Mutations in a minibinder against an Rrf2 family transcriptional regulator

The target, an Rrf2 family transcriptional regulator from the PVC group: MRVSTRGRYGVRLMIELALQRGQEKLTLKAVARRQGISEKYLWQVAHALQKAGLIRATAGARGGYVLARPASAITLLDILTALEGDIHPVECVKRPGACDRSSTCAAREMWSEVGRKIAAVLGGVGLEGVAAQQRRISEAKAISYVI

The starting binder, 94 residues long: GYEVEQSDDGDLILVTKEDEDGEEDVLGALDIVNGTPAMQAEDEEDEIYAAYVMALLQELREEYSGQDLSSPEVQREIFEIVKERFEEFVAARQ

This is the structural model for those sequences.
Amino acid sequence: MRVSTRGRYGVRLMIELALQRGQEKLTLKAVARRQGISEKYLWQVAHALQKAGLIRATAGARGGYVLARPASAITLLDILTALEGDIHPVECVKRPGACDRSSTCAAREMWSEVGRKIAAVLGGVGLEGVAAQQRRISEAKAISYVI
Amino acid sequence: GYEVEQSDDGDLILVTKEDEDGEEDVLGALDIVNGTPAMQAEDEEDEIYAAYVMALLQELREEYSGQDLSSPEVQREIFEIVKERFEEFVAARQ
Repeated sequence: MRVSTRGRYGVRLMIELALQRGQEKLTLKAVARRQGISEKYLWQVAHALQKAGLIRATAGARGGYVLARPASAITLLDILTALEGDIHPVECVKRPGACDRSSTCAAREMWSEVGRKIAAVLGGVGLEGVAAQQRRISEAKAISYVI
Repeated sequence: GYEVEQSDDGDLILVTKEDEDGEEDVLGALDIVNGTPAMQAEDEEDEIYAAYVMALLQELREEYSGQDLSSPEVQREIFEIVKERFEEFVAARQ
């Protein structure tokens, strides 16, 4: 299993939104610039996250995005599921018919269990905690540059 | 110039502008299934092009209301109509 570019960019966008303070709106153009991401690609990522109920567009002349739920109620599993679909380590778990032995295969059961364990780990990683860690890293770097 | 593109997932239409230096801006994004627009155009001329696509998509969504808008075939058909009409609109304004 590997997290695609779509998944990685989605996590970066969600962290940016979780770091917002007050009423400030964050545009996708601003995120794309700060993160070095294709703006066109970021719009597609944001679209998937919005469909999953993780972000919402705000009204206004320039538009912007905010989290649709508190960062404390959003997990890495929520984000990656919205962008990647269900987490499957191999194709025969995702599509049982991809292997002609999938219904009776002990290896498929092993991979299915691995998939459940991966989902459990991702479900234990909260967006709020990740954003807090990012804030600490950013503050430490700012102090270093001042000195 | 102004263009429209279909997203990789097929359910989003992007309205873009490319300047002479090859830089692209996204003017807006329009969801075929639910019709929710997200607009980012910064000047009045760019807004005209994005608004045209929004109005056209609204008309097409009404015309296709009896069909499954989540169907890739329907989404592609809608996108091809939008692309053809938008290209005509752009040409007529230049």

The site centres on a helical stretch of the target carrying E39, K40, W43, Q44, H47, Q50 and K51. Around it lie R6, T27 to K29, and a strand and loop region from A57 to Y65. The binder meets this surface mainly with its strands and loops. All structures and outcomes here are model predictions, not experimental results. Each trial makes one mutation in the binder and is compared with the working design, the best so far.

Trial 1, N34R, performs on a par with the working design in silico. The loop asparagine has no lasting contact with the target, while the arginine reaches target K51, and binder L14 also settles against target Q44. Any benefit from touching K51 may be offset by bringing two positive side chains together.

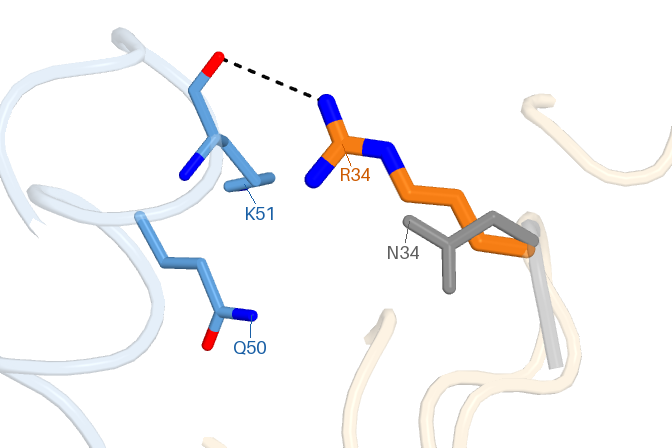
N34R near target Q50 and K51, with the old side chain gray, the new one orange and target residues blue. These views use one predicted model apiece and draw its polar contacts as dashes; the text counts only contacts that most of the models share.

In trial 2, E5K underperforms by a wide margin in silico. E5, on the first strand, lies against target K40 and forms a salt bridge with it. Lysine keeps the contact but turns attraction into repulsion, the likely cause of the drop. A new hydrogen bond from binder Q40 to the backbone of target K29 does not compensate.

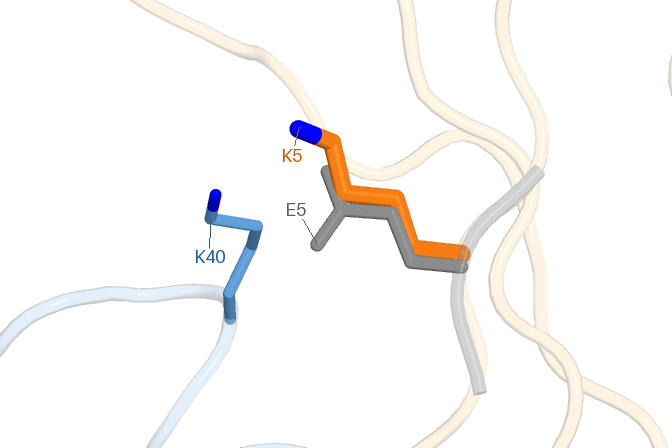
E5K beside target K40.

Trial 3 makes D31S, which underperforms in silico. The aspartate, on the third strand, rests against target H47 and hydrogen bonds to it, whereas the shorter serine only grazes it. Binder D9 and D11 also lose their salt bridges to target R6 and K51, and binder T16 loses touch with target K40. D31 may therefore help seat the surrounding interface.

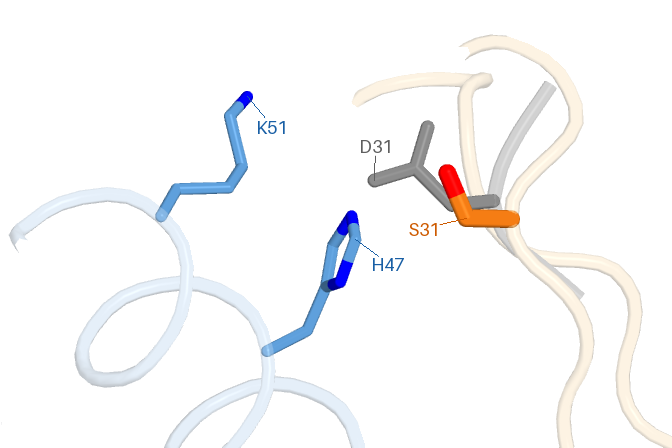
D31S with target H47 and K51.

E24K, in trial 4, also underperforms in silico. From the third strand, E24 contacts target K40 and makes a salt bridge to it. Lysine gives up both and places a positive charge nearby. Together with E5K, this suggests that K40 prefers acidic partners on both strands.

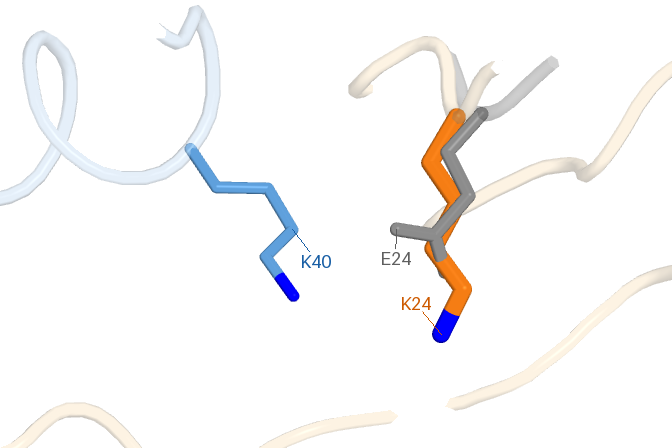
E24K beside target K40.

With L14M in trial 5, performance in silico is essentially unchanged. The second-strand leucine brushes target K40, W43 and Q44, and the flexible methionine makes fuller contact with K40 and Q44. Both side chains are hydrophobic and similar in size, which may be all this position needs.

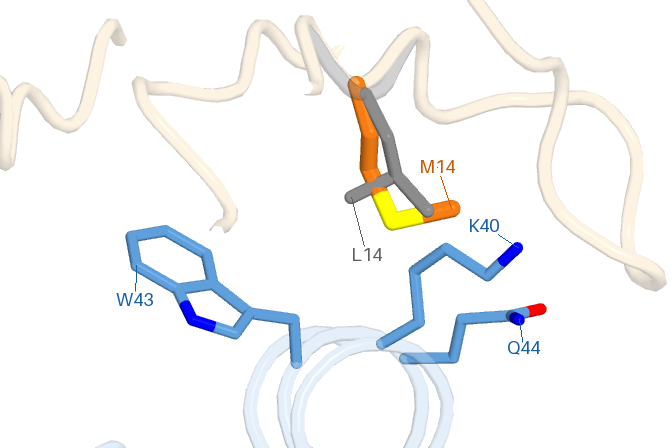
L14M with target K40, W43 and Q44.

Trial 6, D25S, comes out level in silico. D25, on the third strand, forms a salt bridge with target K29 but also sits near the negative charge of target E39. Serine makes only glancing contact with either, so the lost attraction and the relieved repulsion may cancel.

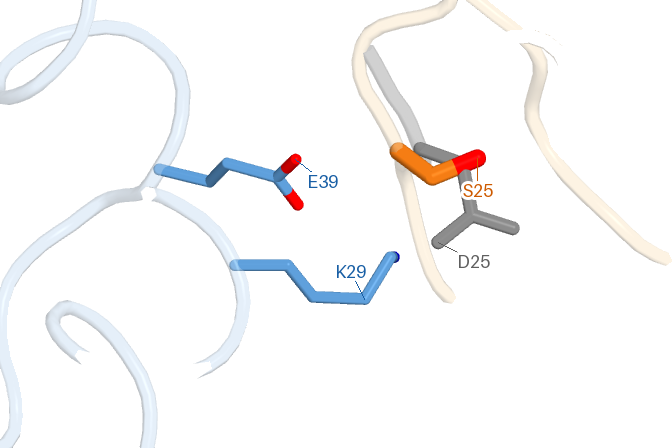
D25S with target K29 and E39.

Trial 7 tries D25E and again matches the working design in silico. The longer glutamate keeps the salt bridge to target K29 without the close approach to target E39. That looks tidier but brings no gain, so the charge balance at this position seems to matter little.

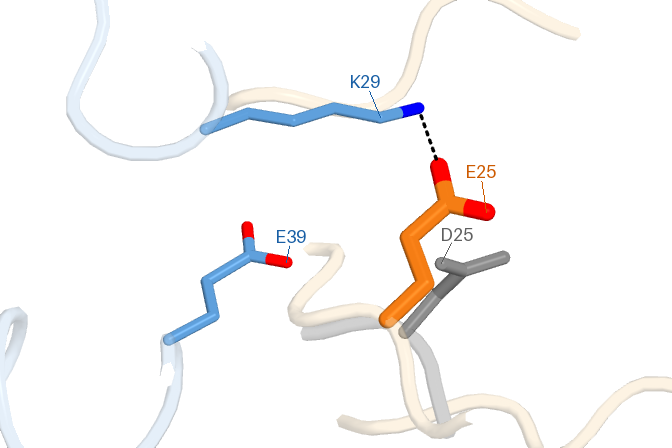
D25E with target K29 and E39.

V26K, the mutation in trial 8, underperforms severely in silico. The third-strand valine nestles among target E39, K40 and W43. With lysine, the model cannot place the binder reliably, so there are no new contacts to read. A long, charged side chain probably fits poorly between the tryptophan ring and K40.

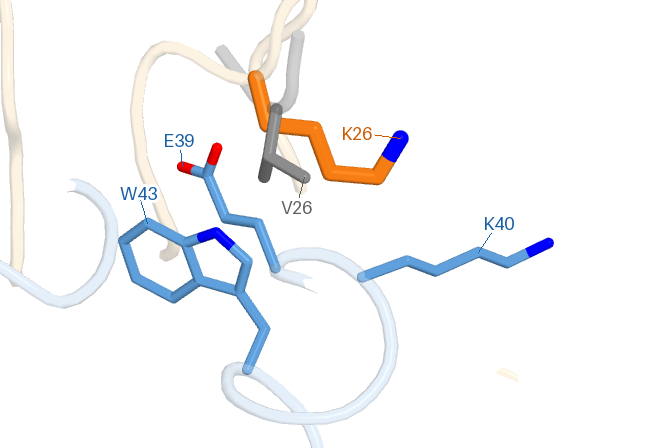
V26K with target E39, K40 and W43.

In trial 9, V26T underperforms in silico. Threonine has valine's shape, with a hydroxyl in place of one methyl. It still touches target E39 and W43, but neither it nor binder T16 now rests against target K40. Elsewhere, binder M39 gains contact with target A61, and binder Q40 with target T27 and the L28 backbone, yet these do not offset the change. Both substitutions point to a need for a compact, nonpolar residue at position 26.

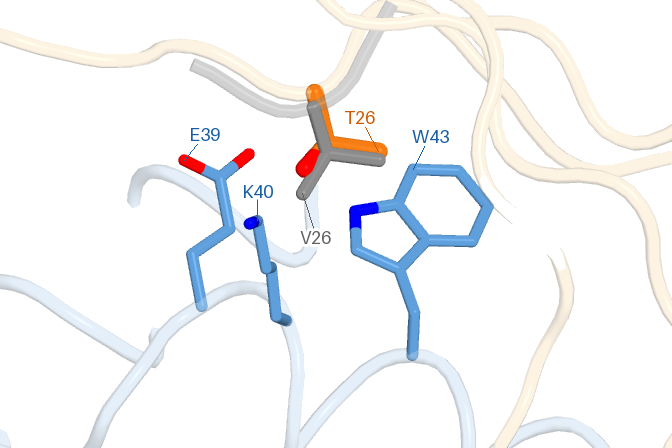
V26T with target E39, K40 and W43.

Trial 10 introduces A29F and underperforms heavily in silico. The third-strand alanine lies directly against target W43, and phenylalanine leaves the complex without a dependable predicted arrangement. Although aromatic rings often pair well, there is probably no room for another one here.

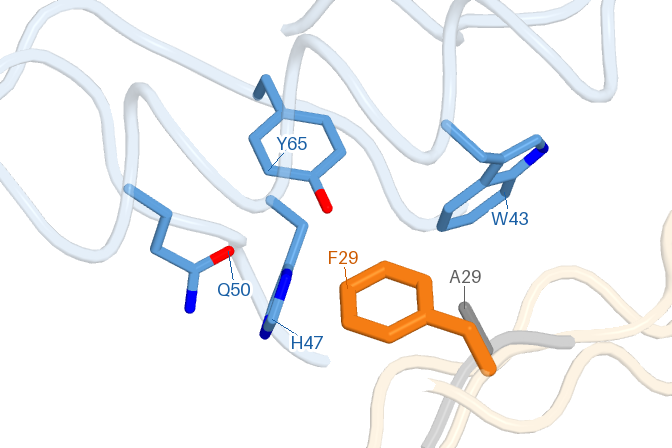
A29F with target W43, H47, Q50 and Y65.

D31Q underperforms in silico in trial 11. Glutamine preserves the contact with target H47 but not aspartate's hydrogen bond, and the salt bridges from binder D9 and D11 to target R6 and K51 disappear again. Since a shorter and a longer neutral residue both fall behind, the carboxylate and its bond to H47 appear to count for more than contact alone.

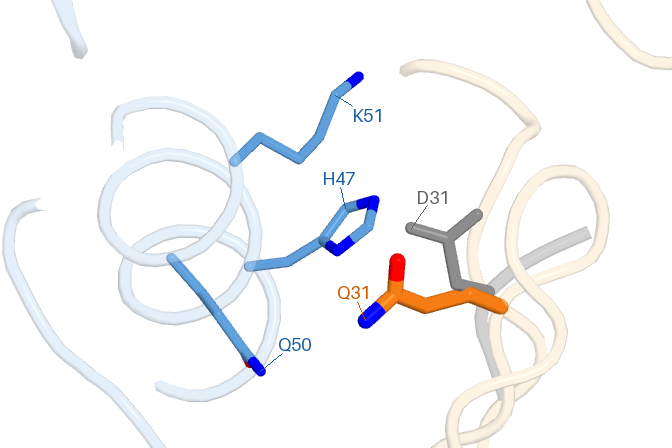
D31Q with target H47, Q50 and K51.

Trial 12, L30V, outperforms the working design in silico and is carried forward. Neither leucine nor valine at this third-strand position keeps up a contact with the target, so the contacts do not explain the gain. Valine favors strand conformations and might steady the segment bearing binder A29 and D31, but that is conjecture.

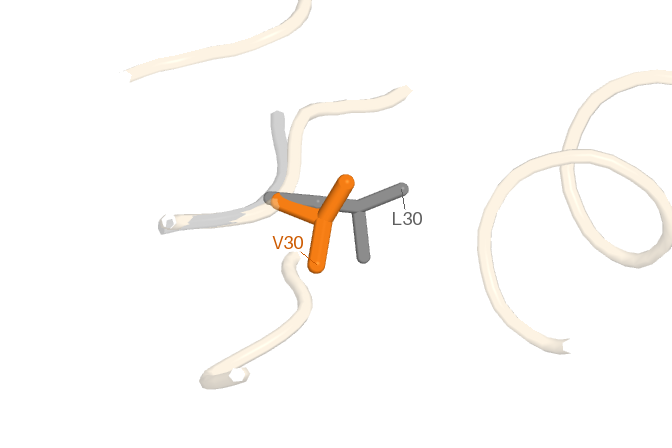
L30V, with no target residue close enough to be drawn.

In trial 13, D9N underperforms the new working design in silico. The loop aspartate forms a salt bridge with target R6, while neutral asparagine only skims target Q44. Binder Q40 gains a hydrogen bond to the backbone of target K29. The lost charge pair may account for the decline in this particular design.

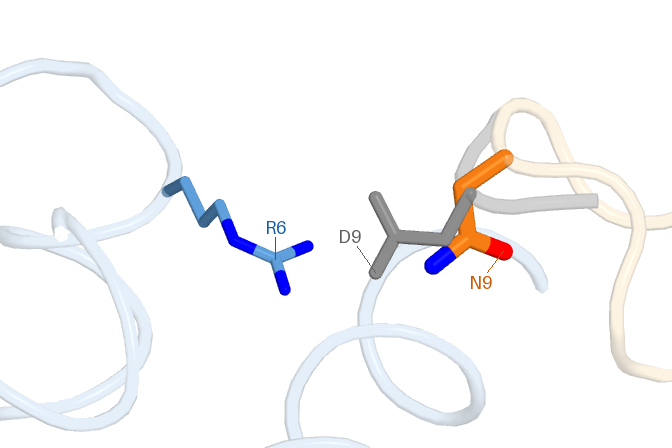
D9N near target R6.

Trial 14 makes L14D, which underperforms drastically in silico. In the current working design, L14 leans on target W43. With aspartate, no trustworthy binding arrangement emerges. Given that methionine is tolerated, the likely problem is burying a charge where a hydrophobic side chain meets the tryptophan.

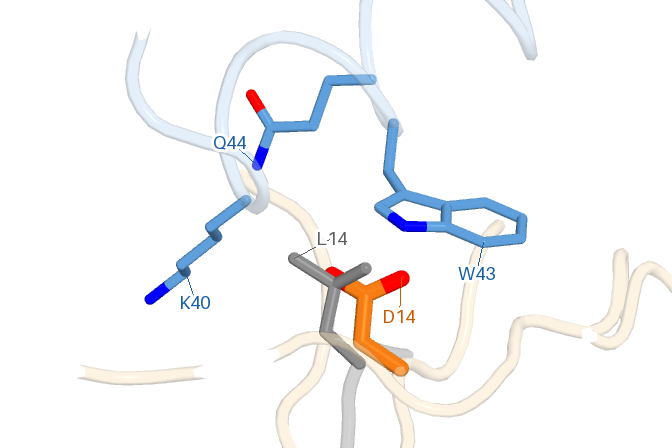
L14D with target K40, W43 and Q44.

Q40E, in trial 15, outperforms the working design by a wide margin in silico and is kept. The loop glutamine touches target K29 and W43 and hydrogen bonds to target E39. Glutamate retains W43, contacts target T27 and L28, and hydrogen bonds to the backbone of target L28 and K29, while its own backbone pairs with that of target A61. Its neighbors join in: binder M39 touches A61, binder A41 bonds to the A61 backbone, and binder E42 lies against K29. A carboxylate is well suited to accepting hydrogen bonds from backbone NH groups, and this anchor plausibly holds the whole loop against the target.

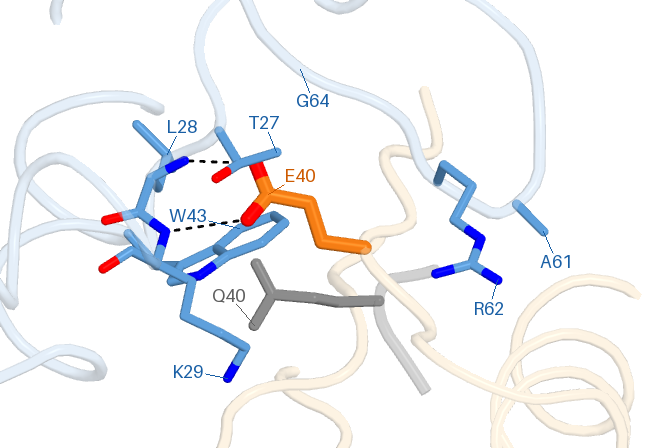
Q40E with target T27, L28, K29, W43, A61, R62 and G64.

Trial 16, D8P, makes no appreciable difference in silico. The backbone hydrogen bond from this loop position to target Q44 gives way to contact through the proline. Binder S7 loses its contact with Q44 and binder D9 its salt bridge to target R6, suggesting that this loop now has some freedom to rearrange.

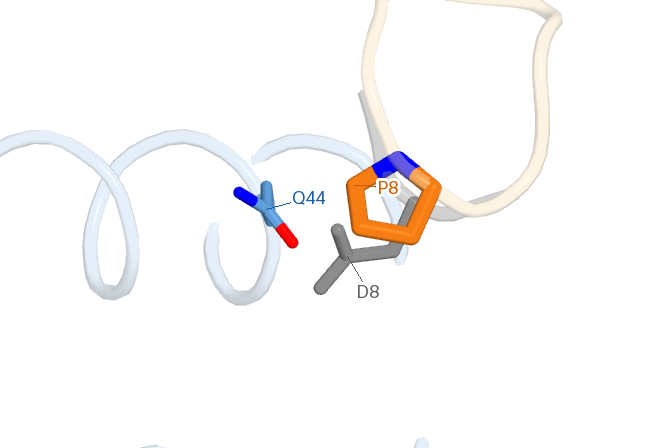
D8P beside target Q44.

Trial 17 repeats D9N, now with E40 in the binder, and ties with the working design in silico. The salt bridge to target R6 is lost again, and asparagine only brushes target K51. The same mutation is costly in trial 13, so its effect depends on the rest of the design. Perhaps the anchored E40 loop makes the R6 bridge dispensable.

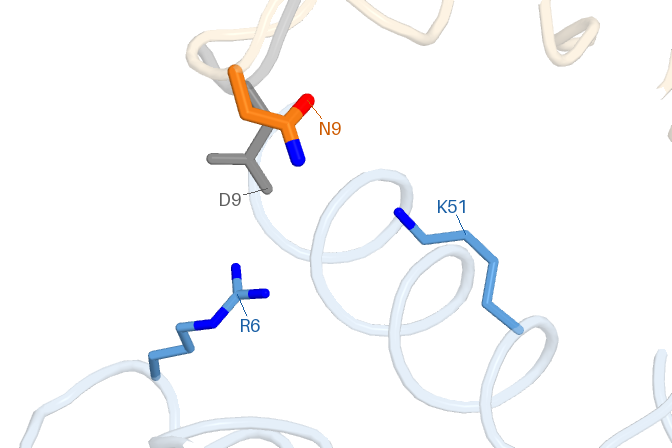
D9N with target R6 and K51.

The best design overall is L30V+Q40E, which far outperforms the starting binder in silico and has a confidently predicted interface.

Its sequence: GYEVEQSDDGDLILVTKEDEDGEEDVLGAVDIVNGTPAMEAEDEEDEIYAAYVMALLQELREEYSGQDLSSPEVQREIFEIVKERFEEFVAARQ

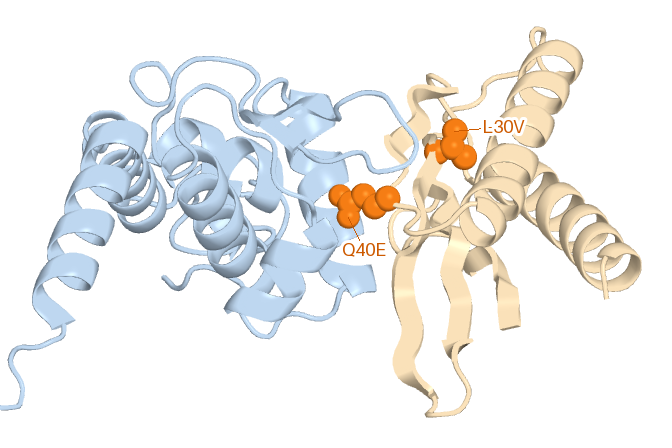
The final complex, with the target pale blue, the binder pale orange and the side chains that differ from the start as orange spheres.

The predictions favor a binder that covers target W43 with closely fitting nonpolar side chains: leucine or methionine at binder position 14, valine at 26 and a small alanine at 29. Around that core they favor precisely placed acids, with binder E5 and E24 paired to target K40, and binder D31 hydrogen bonded to target H47. The largest predicted gain comes from binder E40, which engages the backbone of target L28 and K29 while its loop lies along target A61. Valine is preferred to leucine at binder position 30, although it makes no steady contribution to the contacts.

The changes to avoid, by the same predictions, are positive charge beside target K40, polar or charged residues at the nonpolar positions facing W43, a bulky ring at binder position 29, and neutral replacements for binder D31. Binder positions 8, 25 and 34 tolerate the substitutions tried, as does position 9 once E40 is present, and none of these changes improves the design.